User: The target is a putative endonuclease from Thorsellia anophelis.

Target sequence: MIIINDSTSNPITNTDWCLYMIEDRYESIYTGITNNLTKRFLAHQKGKGAKALRGKSPLRIVYVLTELTHKKAAQLEYKIKQLPRAQKLKIILGEFNPLELI

Starting antibody Fv: VH: EVQLVESGGGLVQPGGSLRLSCAASGFTFKFYIMHWVRQAPGKGLEWVAKIFNAVGTTYYADSVKGRFTISADTSKNTAYLQMNSLRAEDTAVYYCSRTEIKESLHGMAYWGQGTLVTVSS VL: DIQMTQSPSSLSASVGDRVTITCRASQDTPISVAWYQQKPGKAPKLLIYSTTNLQSGVPSRFSGSRSGTDFTLTISSLQPEDFATYYCQQELLWLPGTFGQGTKVEIK

In silico complex, binder last:
């Protein structure tokens, strides 16, 4: 997890998106995108985010990729959600660059 | 250019407190993971704490839990380590470092010069 | 916490030798490992990240690999400037960033 860049000198929304992965208490991996990870993760933790994560605390962020346009974030989310867990783990471990999927 | 500059080290008595600072420049501080790593004289590296600045999540080594607090002030591009209830075994050079997380997880590619903390009567 | 046990604690080798340093994780859980070089009086320098990836600016004689819970740093042909102490580190974001104990490499 972690929004990598929010340039204070150039508030351009075009690349403000990130892709993130959350592991729940059952060790399932949730993939999402957002342009405000701080608010989105807080919502997930409070049970006001994705239905798939409700009741599955504790939650932890296990992956973040930032500096994405909304379009690229959505493309990555779509591709990554289709991957088996083993391939998601390769991304999380840094063994595979997810940008190669798009 | 990425720079990390530690400050706040010094001599302190056992049981005392000290606050270390890590002033960062050359990158957007808010969205990086900052670490403190220490090295006692003649010993190896010991990871102490990290903070995910964007969400405020913190992690600590067992040896410092309950005594040390990592924090960050994004308006000042500065990470802090508040050290309380200091012990002789906390004597070390304290480094701050930054994890690179763009495109993949990278280790700690950027390190400060270190600041010496001596805990002695 | 996952403990990282390095071996050997020290070694002596000649210029041109192949040097191998091993770091074993205490749990059979997928992790990612970084390797660092540290010279006296200096901050550590990142060599390998994500188990096998060479950091920019690091000579290609350094490489990283994994077999199960054993992670290996290899220096294919030791050079005089490689005299240093080497550390492995578990680098997963949600876990403590535990270092191994270090391996001191001395040039004969």
């Amino acid at each position: 997890m972690i929004i990598i860049n929010d340039s204070t000198s150039n508030p351009i929304t075009n690349t403000d998106w990130c892709l993130y992965m959350i592991e729940d208490r059952y060790e399932s991996i949730y993939t999402g995108i957002t342009n405000n990870l701080t608010k989105r993760f807080l919502a997930h933790q409070k049970g006001k985010g994705a239905k798939a994560l409700r009741g599955k605390s504790p939650l932890r962020i296990v992956y973040v990729l930032t500096e994405l346009t909304h379009k690229k974030a959505a493309q990555l989310e779509y591709k990554i959600k289709q991957l088996p867990r083993a391939q998601k783990l390769k991304i999380i471990l840094g063994e595979f660059n997810p940008l190669e999927l798009i | 250019e990425v720079q990390l500059v530690e400050s706040g080290g010094g001599l302190v008595q056992p049981g005392g407190s000290l606050r270390l600072s890590c002033a960062a420049s050359g990158f957007t501080f808010k969205f990086y993971i900052m670490h403190w790593v220490r090295q006692a004289p003649g010993k190896g590296l010991e990871w102490v704490a990290k903070i995910f600045n964007a969400v405020g999540t913190t992690y600590y080594a067992d040896s410092v839990k309950g005594r040390f607090t990592i924090s960050a002030d994004t308006s000042k591009n500065t990470a802090y380590l508040q050290m309380n209830s200091l012990r002789a075994e906390d004597t070390a050079v304290y480094y701050c470092s930054r994890t690179e997380i763009k495109e993949s997880l990278h280790g700690m590619a950027y390190w400060g010069q270190g600041t010496l903390v001596t805990v002695s009567s | 916490d996952i403990q990282m046990t390095q071996s050997p604690s020290s070694l002596s080798a000649s210029v041109g030798d192949r040097v191998t340093i091993t770091c074993r994780a205490s749990q059979d859980t997928p992790i990612s490992v970084a390797w660092y070089q540290q010279k006296p009086g200096k901050a550590p320098k990142l060599l390998i990240y994500s188990t096998t990836n060479l950091q920019s600016g690091v000579p290609s004689r350094f490489s990283g690999s994994r077999s199960g819970t054993d992670f290996t740093l290899t220096i294919s042909s030791l050079q005089p400037e490689d005299f240093a102490t080497y550390y492995c580190q578990q680098e997963l974001l949600w876990l403590p960033g535990t270092f191994g104990q270090g391996t001191k490499v001395e040039i004969k």

Model: Every structure and every effect on binding here comes from a prediction, not a measurement.

User: Numbering each chain sequentially, what does heavy L105P in CDR-H3 do?

Model: The modelled interaction gets much stronger, and this mutant becomes the template for further replacements. The leucine has no consistent partner, whereas proline rests against target L93 and G94. The binder also shifts, and heavy S104 gains a hydrogen bond to the backbone of target V64. Proline restricts the backbone, so it may hold the loop in a shape that suits this surface.

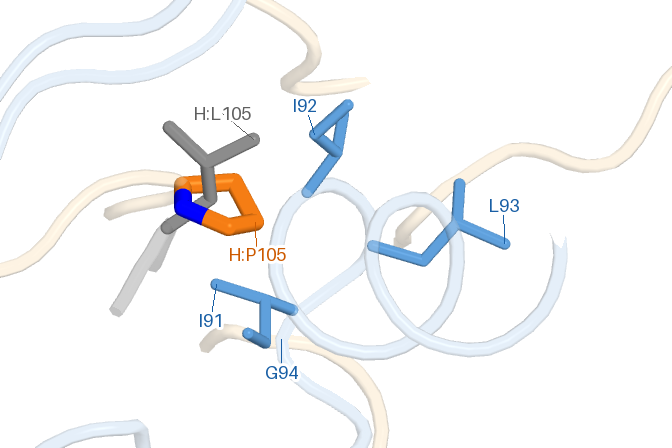
Heavy L105P beside target I92, L93 and G94, with the old side chain gray, the new one orange and target residues blue. Each close-up shows one of several predicted models, with close polar atoms joined by dashes; the discussion ignores those that don't recur across predictions.

User: What about heavy K30S in CDR-H1?

Model: It is computed to be unfavorable, so lysine stays. Neither side chain holds a lasting contact in this pose, but heavy I101 loses its packing against target V64. The effect therefore seems indirect.

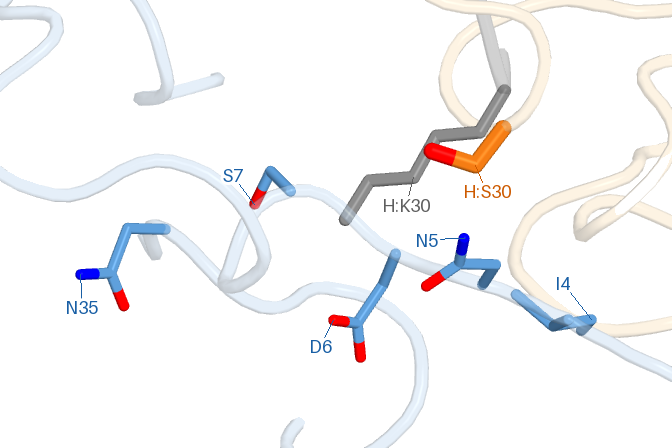
Heavy K30S near target N5, D6 and N35.

User: How does heavy E103G in CDR-H3 fare?

Model: The modelled interaction strengthens, and glycine joins the template. Glutamate only grazes target V64, L65 and N97, while glycine forms a main-chain hydrogen bond with the backbone of V64, in a target strand. Heavy F31 also reaches target V64, and light L93 meets target I61, although heavy F52, V55 and K102 let go of target V64, L37 and E67, respectively. Removing a poorly paired charge may let the loop settle against the strand.

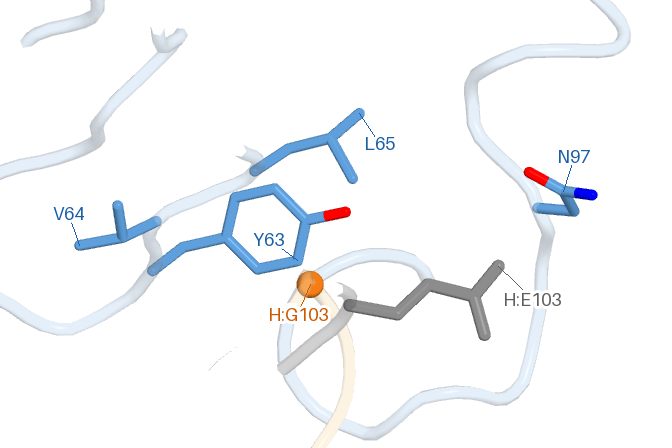
Heavy E103G with target Y63, V64, L65 and N97.

User: And heavy V55I in CDR-H2?

Model: The prediction hardly moves, and the template keeps valine. Both branched hydrophobic side chains lie against target F41 and I61, so the extra carbon finds no new partner.

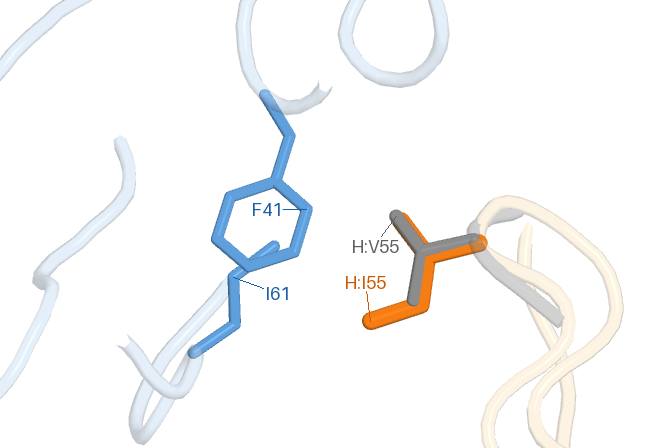
Heavy V55I next to target F41 and I61.

User: What happens with heavy F31V in CDR-H1?

Model: It is computed to be about neutral and is not carried forward. Phenylalanine spans target C18, L37, V64 and T66, while valine reaches only T66. The contacts do not explain why giving up that packing costs so little.

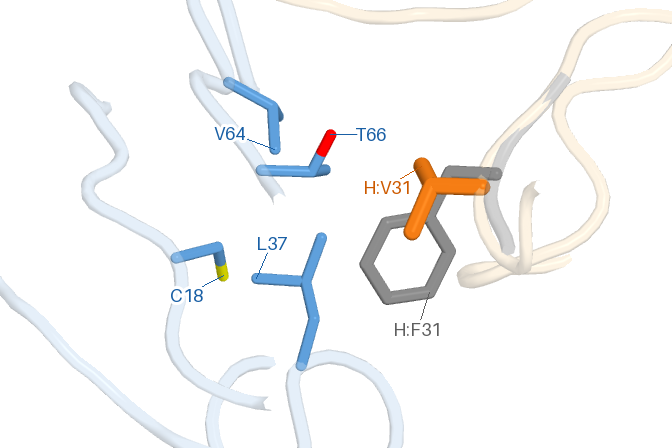
Heavy F31V among target C18, L37, V64 and T66.

User: Suppose heavy G103F is combined with light S50P in CDR-L2?

Model: The modelled interaction gets far weaker, so the template stands. Heavy 103 trades its backbone bond with target V64 for packing against target L99. The light-chain proline sits against target G94, which serine only brushes. The pose shifts: heavy F52 gains target V64, but heavy F29 leaves target E67, and heavy F31 leaves target L37 and V64. A bulky ring may displace the loop from the strand, though neither replacement can be blamed alone.

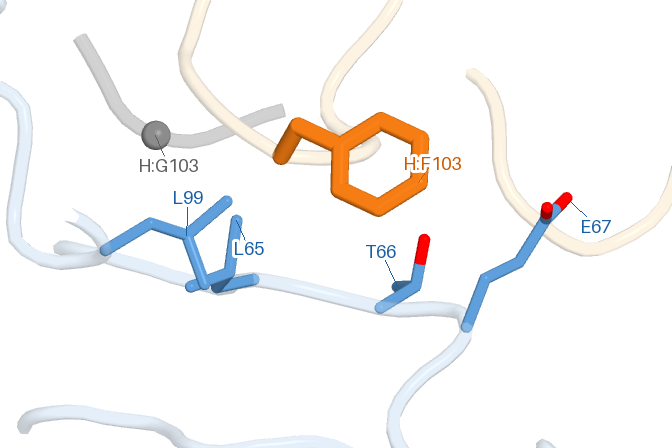
Heavy G103F near target L65, T66, E67 and L99, with the old binder laid onto the new pose.

User: What do heavy F29G and F31Y do together in CDR-H1?

Model: The pair is computed to be favorable, and both enter the template. Heavy 29 gives up its contact with target E67. At heavy 31, tyrosine retains only target L37 from phenylalanine's packing partners, but adds a hydrogen bond to that residue's backbone. Heavy K30 now bonds to the backbone of target N35, and heavy A54 leans on target L37. The added hydroxyl and glycine's flexibility could both help seat the loop, but their contributions cannot be separated.

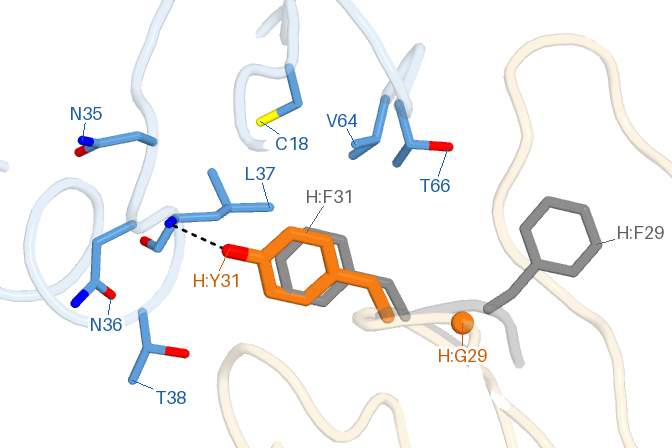
Heavy F29G and F31Y with target N35, L37, T38, V64 and T66.

User: How about heavy F52I in CDR-H2 with heavy S104Y in CDR-H3?

Model: This mutant is computed to be strongly unfavorable and is set aside. Phenylalanine lies against target I61, whereas isoleucine finds no stable partner. Serine skims target Y63 and G94, while tyrosine presses against G94, and heavy Y31 gains target T66. Lost aromatic packing, crowding at heavy 104, or both could be responsible.

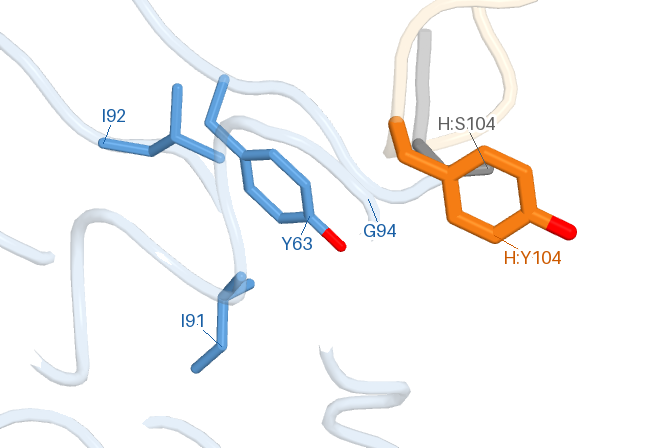
Heavy S104Y near target Y63, I91, I92 and G94.

User: What does light L92K in CDR-L3 do?

Model: It weakens the modelled interaction, so leucine remains. Leucine makes hydrophobic contact with L93 in a target helix, which lysine scarcely reaches. Light S32 also loses its hydrogen bond to that residue's backbone. A charged side chain probably suits this nonpolar spot poorly.

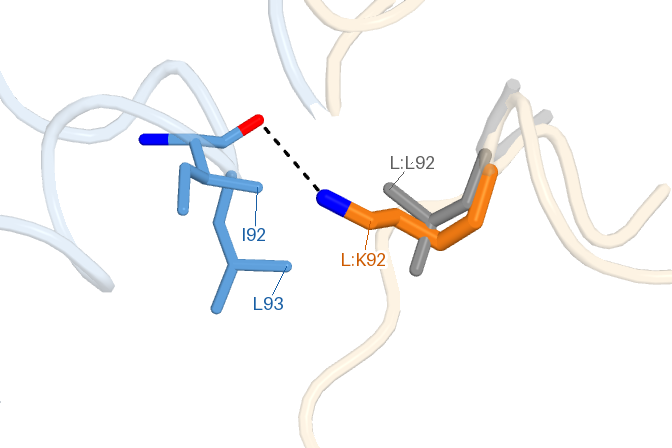
Light L92K beside target I92 and L93.

User: And heavy G103S?

Model: The modelled interaction stays about level, and glycine is retained. A hydrogen bond to target Y63 takes the place of the backbone bond to target V64. Meanwhile, heavy K102 gains main-chain hydrogen bonding with target T66 and contact with target E67. The new attachments to this stretch appear to offset the loss.

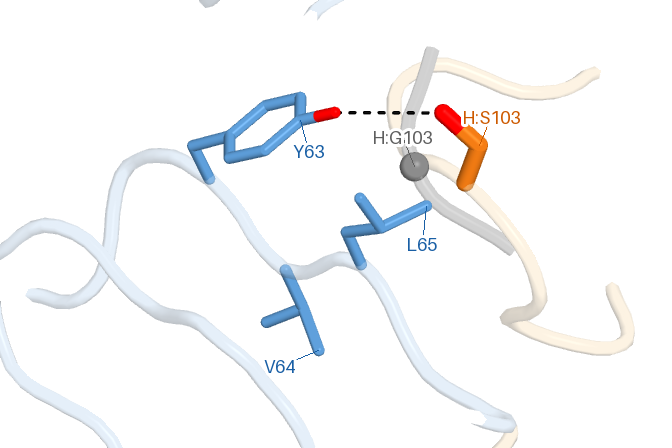
Heavy G103S with target Y63, V64 and L65.

User: What comes of light S32G in CDR-L1?

Model: The replacement is computed to be unfavorable, and the template keeps serine. Serine hydrogen-bonds to the backbone of target L93, while glycine, lacking a hydroxyl, makes only glancing contact. Heavy P105 also comes away from target L93, suggesting that the bond helps position both chains there.

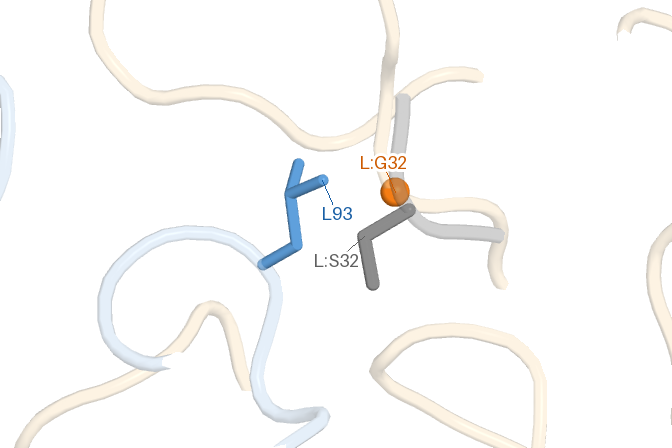
Light S32G next to target L93.

User: What if heavy V55Y comes with heavy S104T?

Model: The modelled interaction becomes much weaker, and neither is kept. In the current template valine touches target F41, while tyrosine also reaches target I61. Threonine sits against target G94, where serine only skims Y63 and G94. These added contacts do not explain the decline. Both mutants that enlarge heavy 104 fare badly, which hints at limited room, but each carries another replacement.

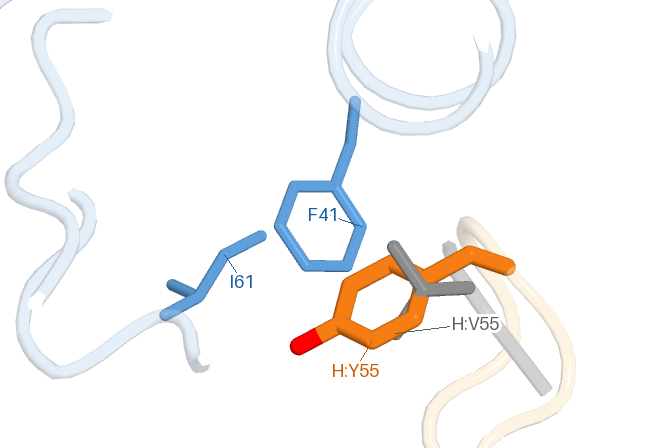
Heavy V55Y beside target F41 and I61.

User: How does heavy G103Q compare with the template?

Model: It is computed to be roughly equivalent, so glycine stays. The backbone bond to target V64 goes, but glutamine hydrogen-bonds to target Y63 and N97 and lies along Y63 and L65. Heavy F52 gains target V64, and the heavy K102 backbone bonds with target T66. Since glutamine is about the size of glutamate, the original residue's drawback is more plausibly charge than bulk.

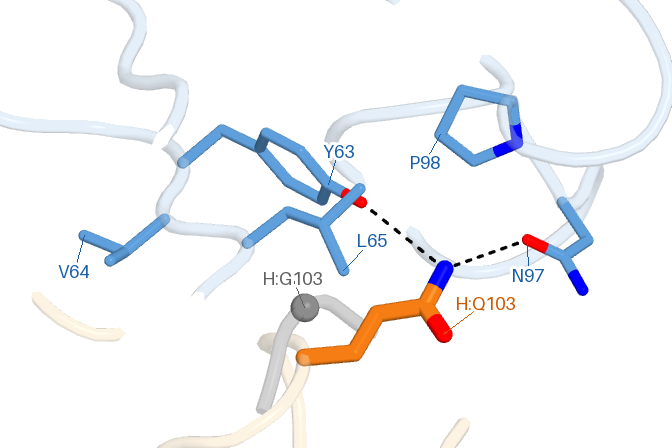
Heavy G103Q among target Y63, V64, L65 and N97.

User: What about heavy Y31W together with heavy K102N in CDR-H3?

Model: Little changes in the modelled interaction, and the template is unaltered. Tryptophan covers target L37 and T66 but lacks tyrosine's bond to the L37 backbone. Asparagine touches target T66 and bonds to its backbone, whereas lysine only grazes target V64 through T66. Heavy K30 and I101 lose their hydrogen bonds to target N35 and T66, respectively. Gains and losses may simply cancel.

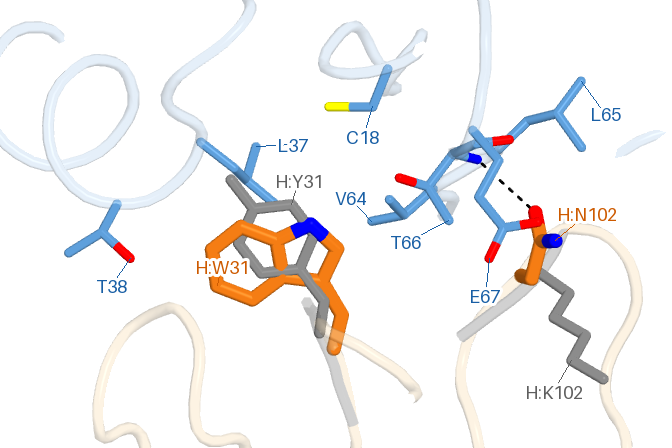
Heavy Y31W and K102N with target L37, V64, L65 and T66.

User: What does heavy V55I do on the present template?

Model: Once again it is computed to be about neutral, and valine remains. Isoleucine keeps valine's contact with target F41 and adds target I61, but heavy A54 slips off target L37, possibly an even trade.

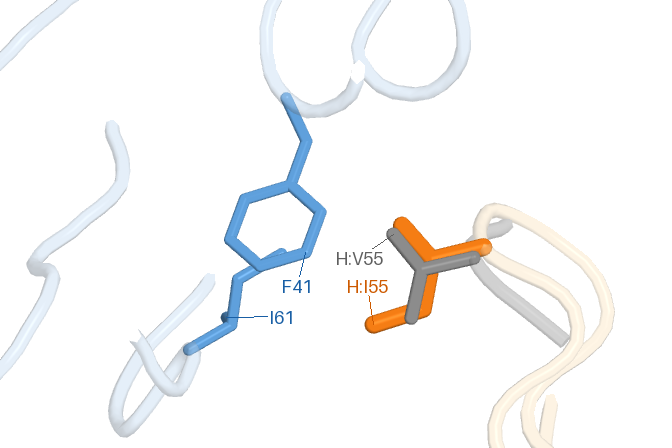
Heavy V55I with target F41 and I61.

User: And heavy F52L?

Model: The modelled interaction gets weaker, so phenylalanine is kept. Its ring meets target I61, while leucine, like isoleucine earlier, holds no consistent contact. Here the replacement comes alone, which suggests that hydrophobicity is not enough and that the ring's reach or flat shape matters.

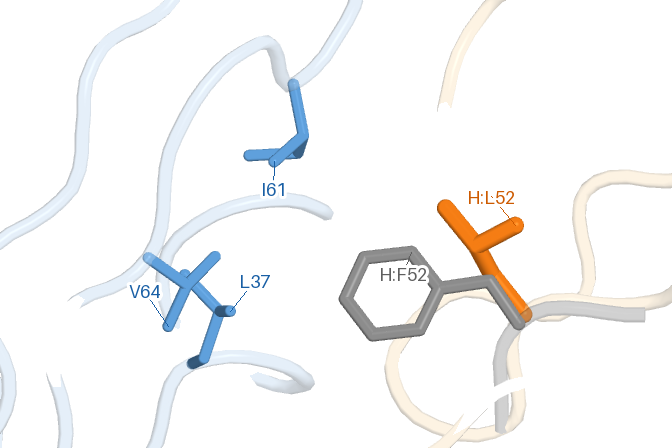
Heavy F52L near target L37, I61 and V64.

User: What is the effect of heavy A54P in CDR-H2?

Model: The computed result is much the same, and alanine stays. Alanine touches target L37 and hydrogen-bonds through its backbone to target T38. Proline, which has no amide hydrogen, merely brushes T38. New packing may compensate, as heavy Y31, F52 and V55 reach target T66, V64 and L37, respectively.

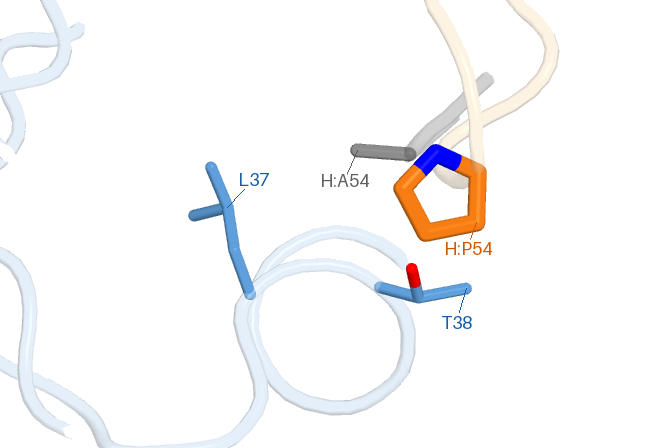
Heavy A54P beside target L37 and T38.

User: Which design comes out best overall?

Model: It is the template carrying heavy F29G, F31Y, E103G and L105P, with the light chain unchanged. Its modelled interaction is far stronger than the starting design's, and its interface is predicted with confidence.

Final sequence: VH: EVQLVESGGGLVQPGGSLRLSCAASGFTGKYYIMHWVRQAPGKGLEWVAKIFNAVGTTYYADSVKGRFTISADTSKNTAYLQMNSLRAEDTAVYYCSRTEIKGSPHGMAYWGQGTLVTVSS VL: DIQMTQSPSSLSASVGDRVTITCRASQDTPISVAWYQQKPGKAPKLLIYSTTNLQSGVPSRFSGSRSGTDFTLTISSLQPEDFATYYCQQELLWLPGTFGQGTKVEIK

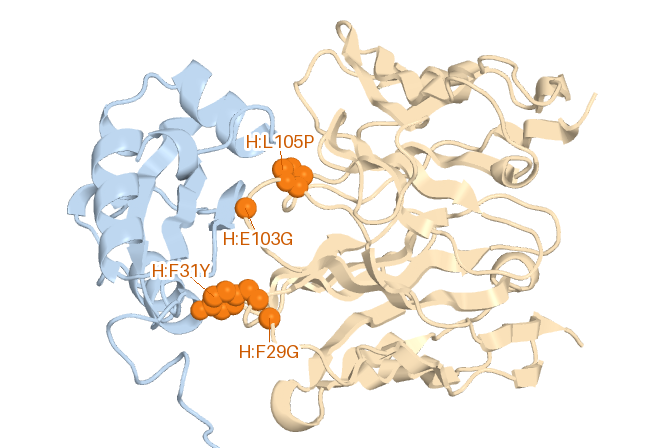
The whole final complex, with the target pale blue, the binder pale orange and side chains that differ from the start as orange spheres.

User: What does this target want from a binder?

Model: The predictions favor hydrophobic packing combined with hydrogen bonds to the target's backbone. Around target L93, that means proline at heavy 105, leucine at light 92 and serine's hydroxyl at light 32. Light P30 also touches target L93, light W94 covers target R60, V62 and I92, and light framework R66 forms a salt bridge with target E95, though no mutant probes these positions.

Along target Y63 to T66, heavy I101 supplies packing and a backbone bond, while heavy 103 does about equally well with uncharged glycine, serine or glutamine. Target I61 favors phenylalanine at heavy 52, and target F41 accepts valine or isoleucine at heavy 55. Near target N35 to T38, the favored arrangement has heavy G29 and Y31 as a pair, lysine at heavy 30, and alanine or proline at heavy 54.

The predictions argue against glutamate at heavy 103, lysine at light 92, glycine at light 32, serine at heavy 30 and losing the ring at heavy 52. Larger residues at heavy 104, aromatics at heavy 55 or 103, and proline at light 50 also deserve caution, although that evidence comes only from paired replacements.